Designing a minibinder against the ribonuclease P protein

The target is the protein component of ribonuclease P, the enzyme that trims the 5′ end of precursor transfer RNA, from a bacterium of the Bacteroidota/Chlorobiota group. The site spans helices, strands and a loop, and has a hydrophobic patch bordered by arginines and lysines.

Target sequence: MKKGQSSQYSRLVGQRLRLPRAAILRGKERFQTLFSSSTVLRQPHVQLRFRVSPSSEPSQQTAFVVSKRHGNAVTRNRLKRQMRECYRRNQHAWRMEPDLQPTPHRSNALAVDALFMIQSSHVEPSQLETEMLTLMANGQERLKTWVHG

Starting binder, 64 residues in three helices: MEEFRKLTSEDRQELIEILEELGEDEGPEMKKKVSEAIEMVREAPDNASYNTVVRNAFYKIQEI

Predicted complex (target, then binder):
Amino acid sequence: MKKGQSSQYSRLVGQRLRLPRAAILRGKERFQTLFSSSTVLRQPHVQLRFRVSPSSEPSQQTAFVVSKRHGNAVTRNRLKRQMRECYRRNQHAWRMEPDLQPTPHRSNALAVDALFMIQSSHVEPSQLETEMLTLMANGQERLKTWVHG
Amino acid sequence: MEEFRKLTSEDRQELIEILEELGEDEGPEMKKKVSEAIEMVREAPDNASYNTVVRNAFYKIQEI
């Protein structure tokens, strides 16, 4: 189970578990790709979609979506903030640096695009956190299978 | 090559929700395009191709 965890963790600690603007998924084209071709994992109150692609540099961009049916702007922003805080505290457990040999021509890194999307707003903060941790753990297992398989 | 799959009602709801989110803090021109994209998703028949509906909806809201 052990791999280059210290270098991977050092990069995350260097960010101080922040979620900088470069880590926020943006661009309508990136969302289109995510809805066209991605892995979807679900919990009762939140889902995770993600897509992995080869890249010249490691990249992980994530968005947090709460649709209008879940309440007014105050409620939606609160839920988005709860998801971002949970992700920020746990992103090192989700993030994977590839230790793979690059292909001979280019790629020695992975780009991961991800989206957490609320499915139901009637959820206690602790349950939302539990579901997000489950999604991140299951997603990390899928990333490992993609990378090593 | 993606496997062809049909648009489900869950897919439709999720697409509408992401389109709403993408228009949330946009100006009136983009909000109009978003509304048109949402209508396309709602009007798509139950046997429509998922990837075709996604592509067409996102094309509506892209700036070109």

The binder's first and third helices cover target Phe31, Phe35 and Val65, while its glutamates pair with target Lys28, Arg42, Arg49, Arg69, Arg76 and Lys80. Every structure and binding outcome here comes from computation, not measurement. Each step changes the binder and is compared with the baseline, the best design so far, which is replaced only when a variant ranks higher.

Step 1 changes glutamate 10 to glutamine and glutamate 17 to aspartate, both in the first helix. Glu10 has no steady partner, while Glu17 lies against target Ser67 and Met117 and forms a salt bridge with Arg69. The variant ranks higher and becomes the baseline. Asp17 keeps the salt bridge and adds a hydrogen bond to target Ser67, Gln10 only brushes target Arg42 and Gln119, and binder Glu14 now meets target Med117 . The shorter acid may fit this polar edge better, though either change could be responsible.

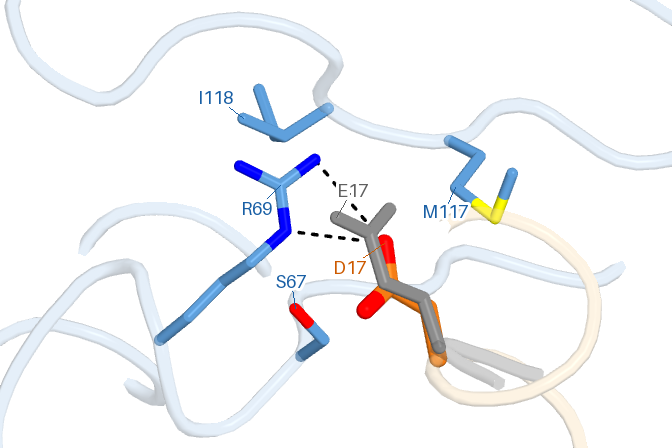
Glutamate 17 to aspartate, with the old side chain gray, the new one orange, and target Ser67, Arg69, Met117 and Ile118 blue. Each close-up shows one of several predicted models, with close polar atoms joined by dashes; the text follows the consensus of the predictions, so the two can differ.

Step 2 changes isoleucine 18 to glutamine in the first helix and valine 54 to alanine in the third. Ile18 sits among target Phe31, Phe35 and Val65, and Val54 also touches target Phe35. The result is a far poorer predicted binder. It cannot be placed reliably on the target, so its contacts are unknown. Putting a polar amide on the hydrophobic patch while trimming a neighboring side chain probably costs too much packing.

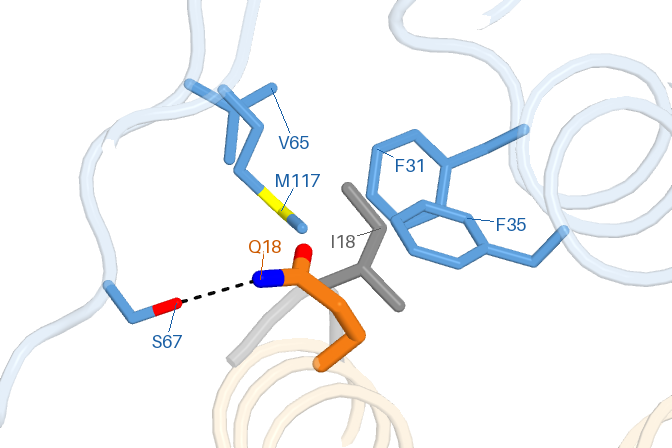
Isoleucine 18 to glutamine, shown with target Phe31, Phe35 and Val65.

Step 3 changes isoleucine 18 to tryptophan and, one turn along, glutamate 21 to methionine. Ile18 covers the patch, and Glu21 touches target Val65 and pairs with target Lys80. This design ranks far lower. Trp18 spreads over target Phe31, Leu34, Phe35, Arg49, Leu115 and Met117 and hydrogen bonds to the Phe31 backbone. Met21 meets target Phe31 and Val65 but has no salt bridge. Meanwhile, binder Phe58 leaves target Phe31 for Phe35, and binder Ile61 loses target Lys28. The bulky indole may be gaining its contacts at the third helix's expense.

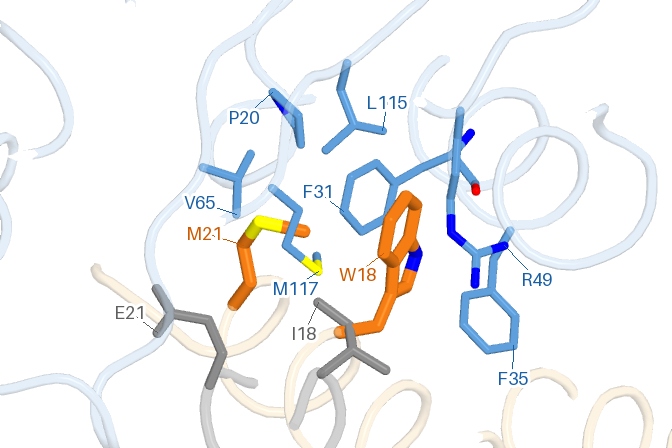
Isoleucine 18 to tryptophan and glutamate 21 to methionine, with target Phe31, Phe35, Arg49, Val65, Leu115 and Met117.

Step 4 changes glutamate 24 to aspartate and phenylalanine 58 to valine. In this baseline Glu24, at the end of the first helix, pairs with target Lys68, while Phe58 in the third rests on target Phe31 and Gln32. Together the changes are predicted to impair binding greatly. The binder shifts, Asp24 pairs with target Lys80, and Val58 retains only target Phe31. A small branched side chain probably cannot supply the broad surface of the ring, although the shorter acid may also contribute.

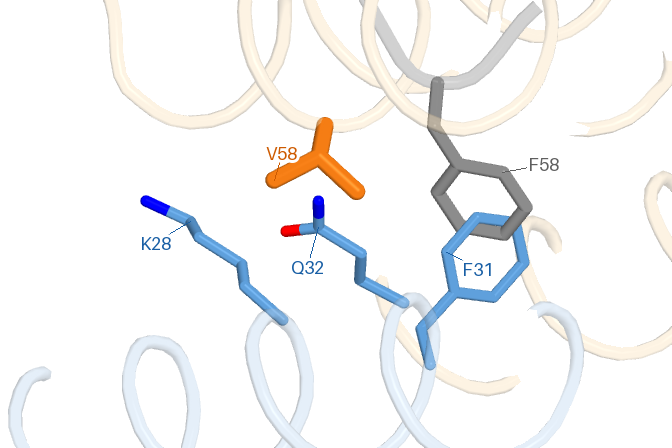
Phenylalanine 58 to valine, beside target Lys28, Phe31 and Gln32.

Step 5 changes aspartate 17 to histidine and glutamate 24 to tryptophan. Asp17 engages target Ser67 and Arg69, and Glu24 engages target Lys68. The variant ranks much lower, and no dependable bound arrangement emerges. Both changes remove negative charge facing a basic stretch of the target, which is a plausible cause.

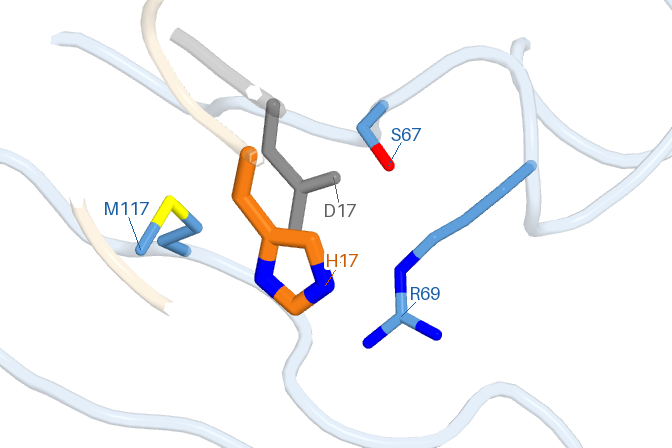
Aspartate 17 to histidine, near target Ser67, Arg69 and Met117.

Step 6 changes aspartate 17 to glutamine and glutamate 20 to tyrosine. Asp17 bonds to target Ser67 and Arg69, whereas Glu20, a turn away, only grazes target Ser67 and Lys68. This is a much poorer predicted binder, and its position on the target is uncertain. Glutamine can form hydrogen bonds but no salt bridge, so this step and the previous one both suggest that position 17 needs an acid. Neither tests it alone.

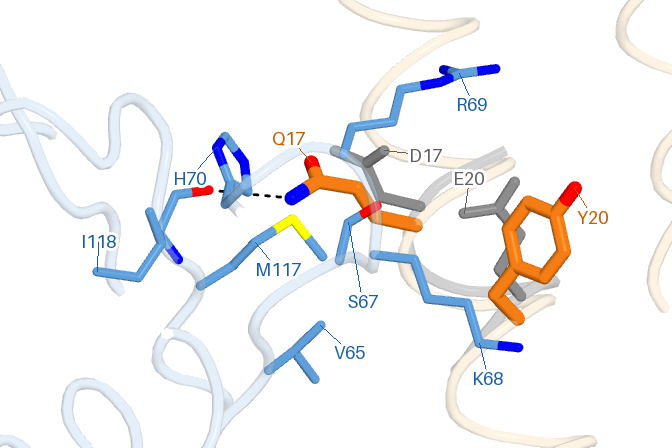
Aspartate 17 to glutamine and glutamate 20 to tyrosine, with target Ser67, Lys68, Arg69 and His70.

Step 7 changes tyrosine 50 to valine and phenylalanine 58 to leucine, both in the third helix. Tyr50 leans on target Phe35 and hydrogen bonds to its backbone, and Phe58 covers target Phe31 and Gln32. The pair ranks far below the baseline. In a shifted complex, Val50 touches target Phe35 and Ser36 without the hydrogen bond, and Leu58 touches target Lys28 and Phe31. Binder Met30 and Ile61 both lose target Lys28. Hydrophobicity alone seems insufficient here, perhaps because the rings set how the helix sits.

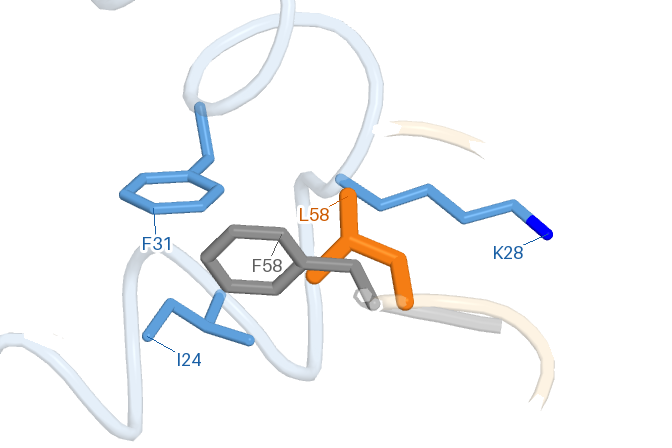
Phenylalanine 58 to leucine, with the old binder overlaid on the new placement beside target Ile24, Lys28 and Phe31.

Step 8 changes glutamate 21 to tyrosine and glutamine 62 to lysine. Glu21 contacts target Val65 and Lys80, and Gln62, just past the third helix, hydrogen bonds to target Gln32. The changes are predicted to improve binding, and both enter the baseline. Tyr21 lies on target Phe31 and Val65, while Lys62 keeps the hydrogen bond and adds a salt bridge to target Glu29. Binder Glu24 takes over the pairing with target Lys80, and binder Glu20 bonds to the backbone of target Lys68. The gain may reflect fuller cover of the patch, the new charge pair, or both.

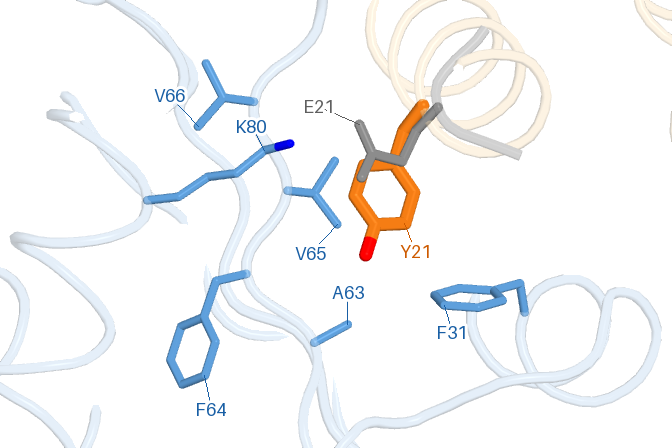
Glutamate 21 to tyrosine, among target Phe31, Ala63, Val65 and Lys80.

Step 9 changes leucine 15 to phenylalanine and lysine 62 to glutamate. Leu15, in the first helix, touches target Phe35, and Lys62 engages target Glu29 and Gln32. The design ranks far lower. Phe15 hardly meets target Phe35 despite its size, and Glu62 sits close to the negative charge of target Glu29. Turning attraction into repulsion is a likely cost, possibly compounded by looser packing at position 15.

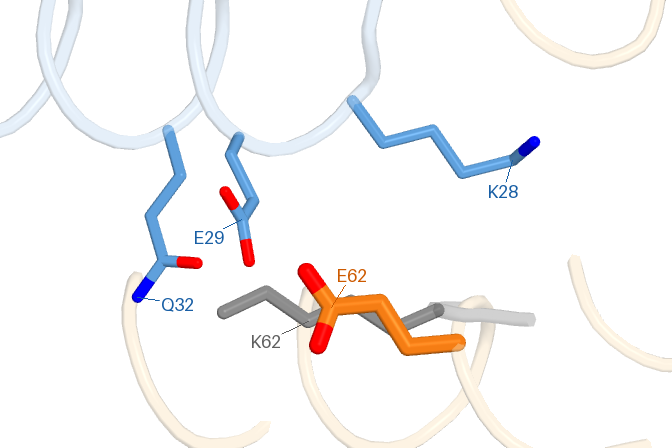
Lysine 62 to glutamate, shown with target Lys28, Glu29 and Gln32.

Step 10 changes tyrosine 50 to phenylalanine and phenylalanine 58 to threonine. Tyr50 bonds to the backbone of target Phe35, and Phe58 rests on target Phe31 and Gln32. A far poorer predicted binder results. The complex rearranges, leaving Phe50 just grazing target Ser36 and Thr58 just grazing target Phe31. Binder Ile18 also loses target Val65, and binder Tyr21 loses target Phe31. Removing a hydroxyl and a ring from the third helix appears to unsettle the first as well.

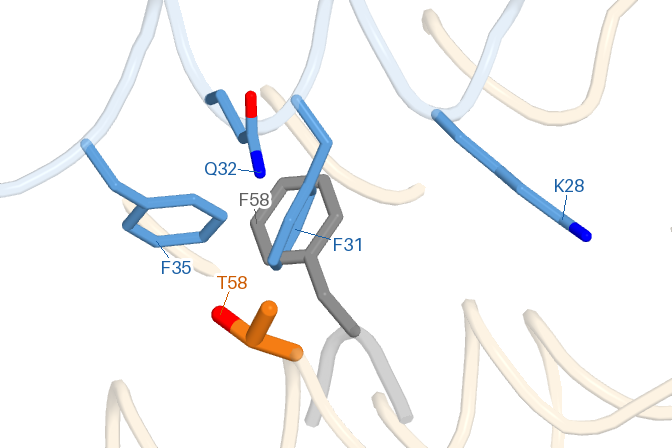
Phenylalanine 58 to threonine, near target Lys28, Phe31, Gln32 and Phe35.

Step 11 changes glutamate 14 to glutamine and lysine 62 to leucine. From the first helix, Glu14 forms salt bridges with target Arg42 and Arg49, hydrogen bonds to Gln47 and touches Met117. Lys62 engages target Glu29 and Gln32. The variant ranks lower. Gln14 manages only a hydrogen bond to target Arg49, and Leu62 lies against target Lys28 and Glu29. These neutral contacts probably do not make up for the lost salt bridges.

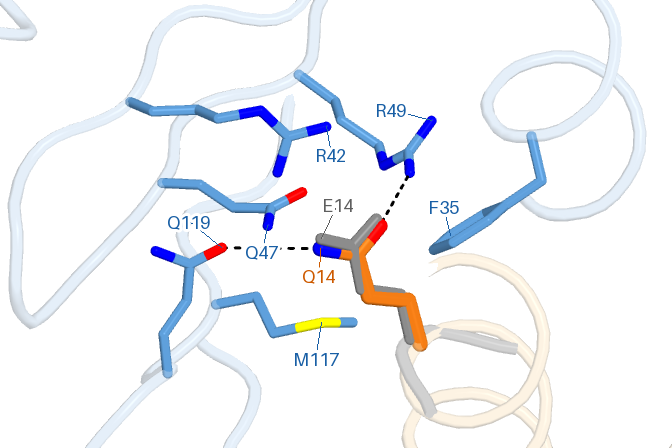
Glutamate 14 to glutamine, with target Arg42, Gln47, Arg49 and Met117.

Step 12 changes leucine 22 to methionine and tyrosine 50 to leucine. Leu22, in the first helix, touches target Phe31, and Tyr50 meets both the side chain and backbone of target Phe35. This combination is predicted to impair binding. Met22 reaches target Lys28 as well as Phe31, and Leu50 stays on target Phe35 without the hydrogen bond. That missing bond may explain the drop, as may the loss of contact between binder Ile18 and target Val65.

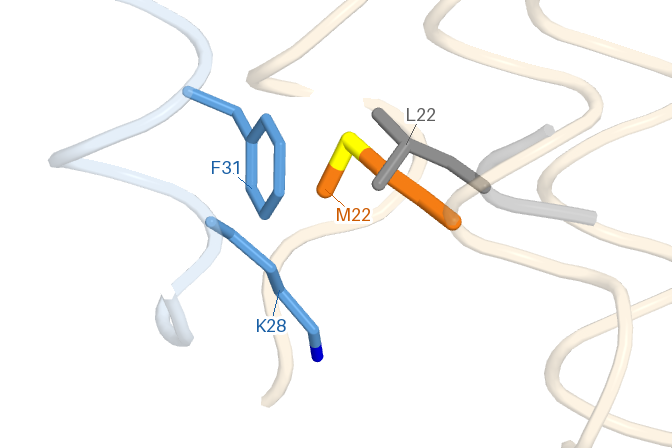
Leucine 22 to methionine, beside target Lys28 and Phe31.

Step 13 changes glutamate 14 to lysine and phenylalanine 58 to asparagine. Glu14 pairs with target Arg42 and Arg49, and Phe58 covers target Phe31 and Gln32. The design ranks much lower and has no trustworthy placement. Lysine would be expected to repel the arginines, and a small polar asparagine is probably a poor partner for the target's ring.

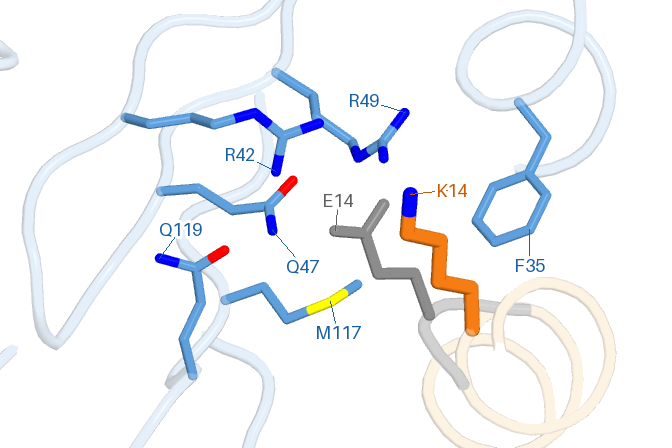
Glutamate 14 to lysine, shown with target Arg42, Gln47 and Arg49.

Step 14 changes glutamate 14 to phenylalanine and tyrosine 21 to glutamate. Glu14 faces the same target arginines, and Tyr21 lies on target Phe31 and Val65. The variant is a far poorer predicted binder, with a complex too uncertain to interpret. Since earlier baselines dock with Glu21, suspicion falls more on the loss of the acid at position 14, though that change is not isolated.

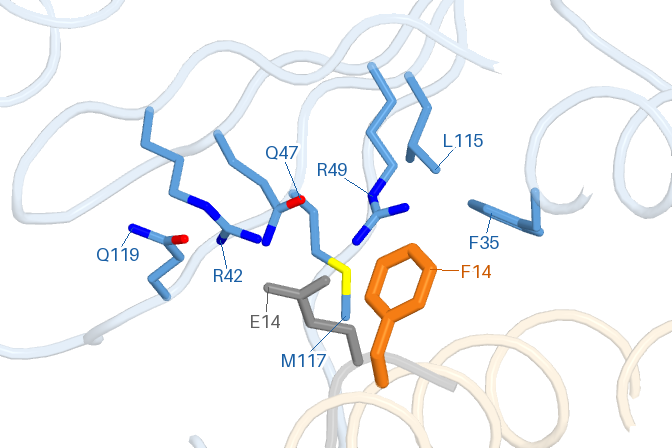
Glutamate 14 to phenylalanine, near target Phe35, Arg42, Gln47 and Arg49.

Step 15 changes leucine 15 to lysine and phenylalanine 58 to proline. Leu15 contacts target Phe35, and Phe58 contacts target Phe31 and Gln32. The changes are predicted to impair binding severely. The binder moves, and Pro58 has no lasting contact. Lys15 touches target Phe35 and bonds to its backbone, a bond that binder Tyr50 loses, but it also brings positive charge near target Arg49. Repulsion, the missing ring and proline's tendency to disrupt helices could all contribute.

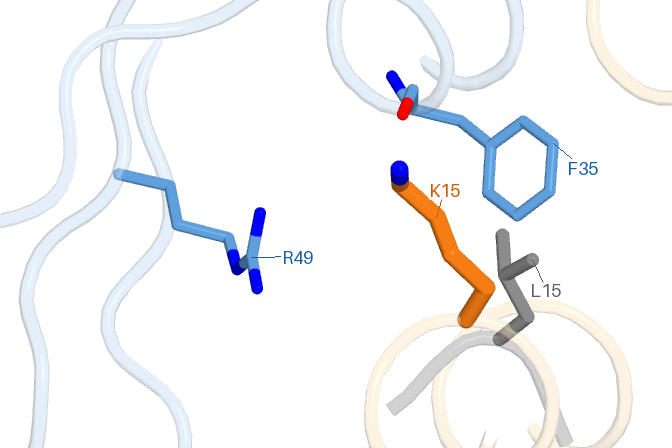
Leucine 15 to lysine, beside target Phe35 and Arg49.

Step 16 changes tyrosine 21 to proline and arginine 55 to lysine. Tyr21 covers target Phe31 and Val65, while Arg55 in the third helix only skims target Gln32. This design ranks lower. Lys55 is just as peripheral, Pro21 scarcely reaches target Val65, and binder Glu24 loses target Lys80. Lost ring packing and strain in the first helix are the likelier causes.

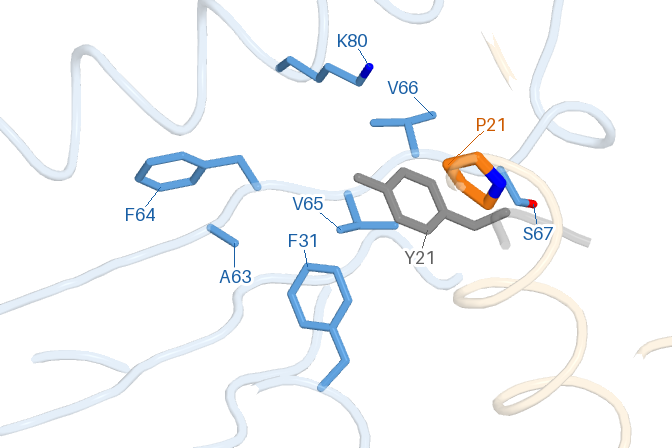
Tyrosine 21 to proline, with target Phe31, Val65 and Lys80.

Step 17 changes leucine 15 to arginine and glutamate 20 to leucine. Leu15 rests on target Phe35, and Glu20 hydrogen bonds to the backbone of target Lys68. The result ranks far lower. Arg15 still touches target Phe35, and Leu20 meets target Ser67 but cannot keep the hydrogen bond. Binder Tyr50 and Ile61 lose their packing against the target, and binder Lys62 loses its bond to target Gln32. Making the first helix more positive probably suits this basic site poorly.

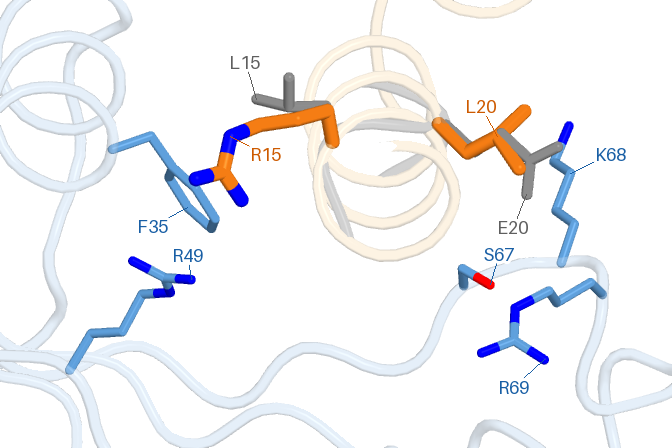
Leucine 15 to arginine and glutamate 20 to leucine, with target Phe35, Arg49, Ser67, Lys68 and Arg69.

The best design overall comes from step 8. It carries glutamate 10 to glutamine, glutamate 17 to aspartate, glutamate 21 to tyrosine and glutamine 62 to lysine. It ranks far higher than the start, and its interface is predicted with confidence.

Final sequence: MEEFRKLTSQDRQELIDILEYLGEDEGPEMKKKVSEAIEMVREAPDNASYNTVVRNAFYKIKEI

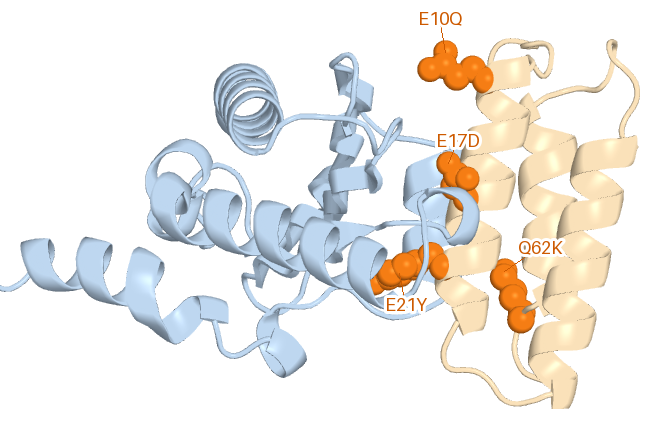
The whole final complex, with the target pale blue, the binder pale orange and the side chains that differ from the start as orange spheres.

Because the changes come in pairs, the preference at any single position is an inference. The predictions favor a closely fitted hydrophobic center over target Phe31, Phe35 and Val65. The binder supplies aliphatic side chains at Leu15, Ile18, Leu22 and Val54, and rings at Tyr21, Phe58 and Tyr50, the last also bonding to the target backbone. Around this center they favor matched charges: binder Glu14 for target Arg42 and Arg49, Asp17 for target Arg69, Glu24 for target Arg76 and Lys80, and Lys62 for target Glu29.

The predictions argue against losing the binder's acids at 14, 17 and 20, placing positive charge at 15 or negative charge at 62, making 18 polar or very bulky, and putting proline in the contacting helices. They also favor keeping Phe58, since every variant without it is a far poorer predicted binder.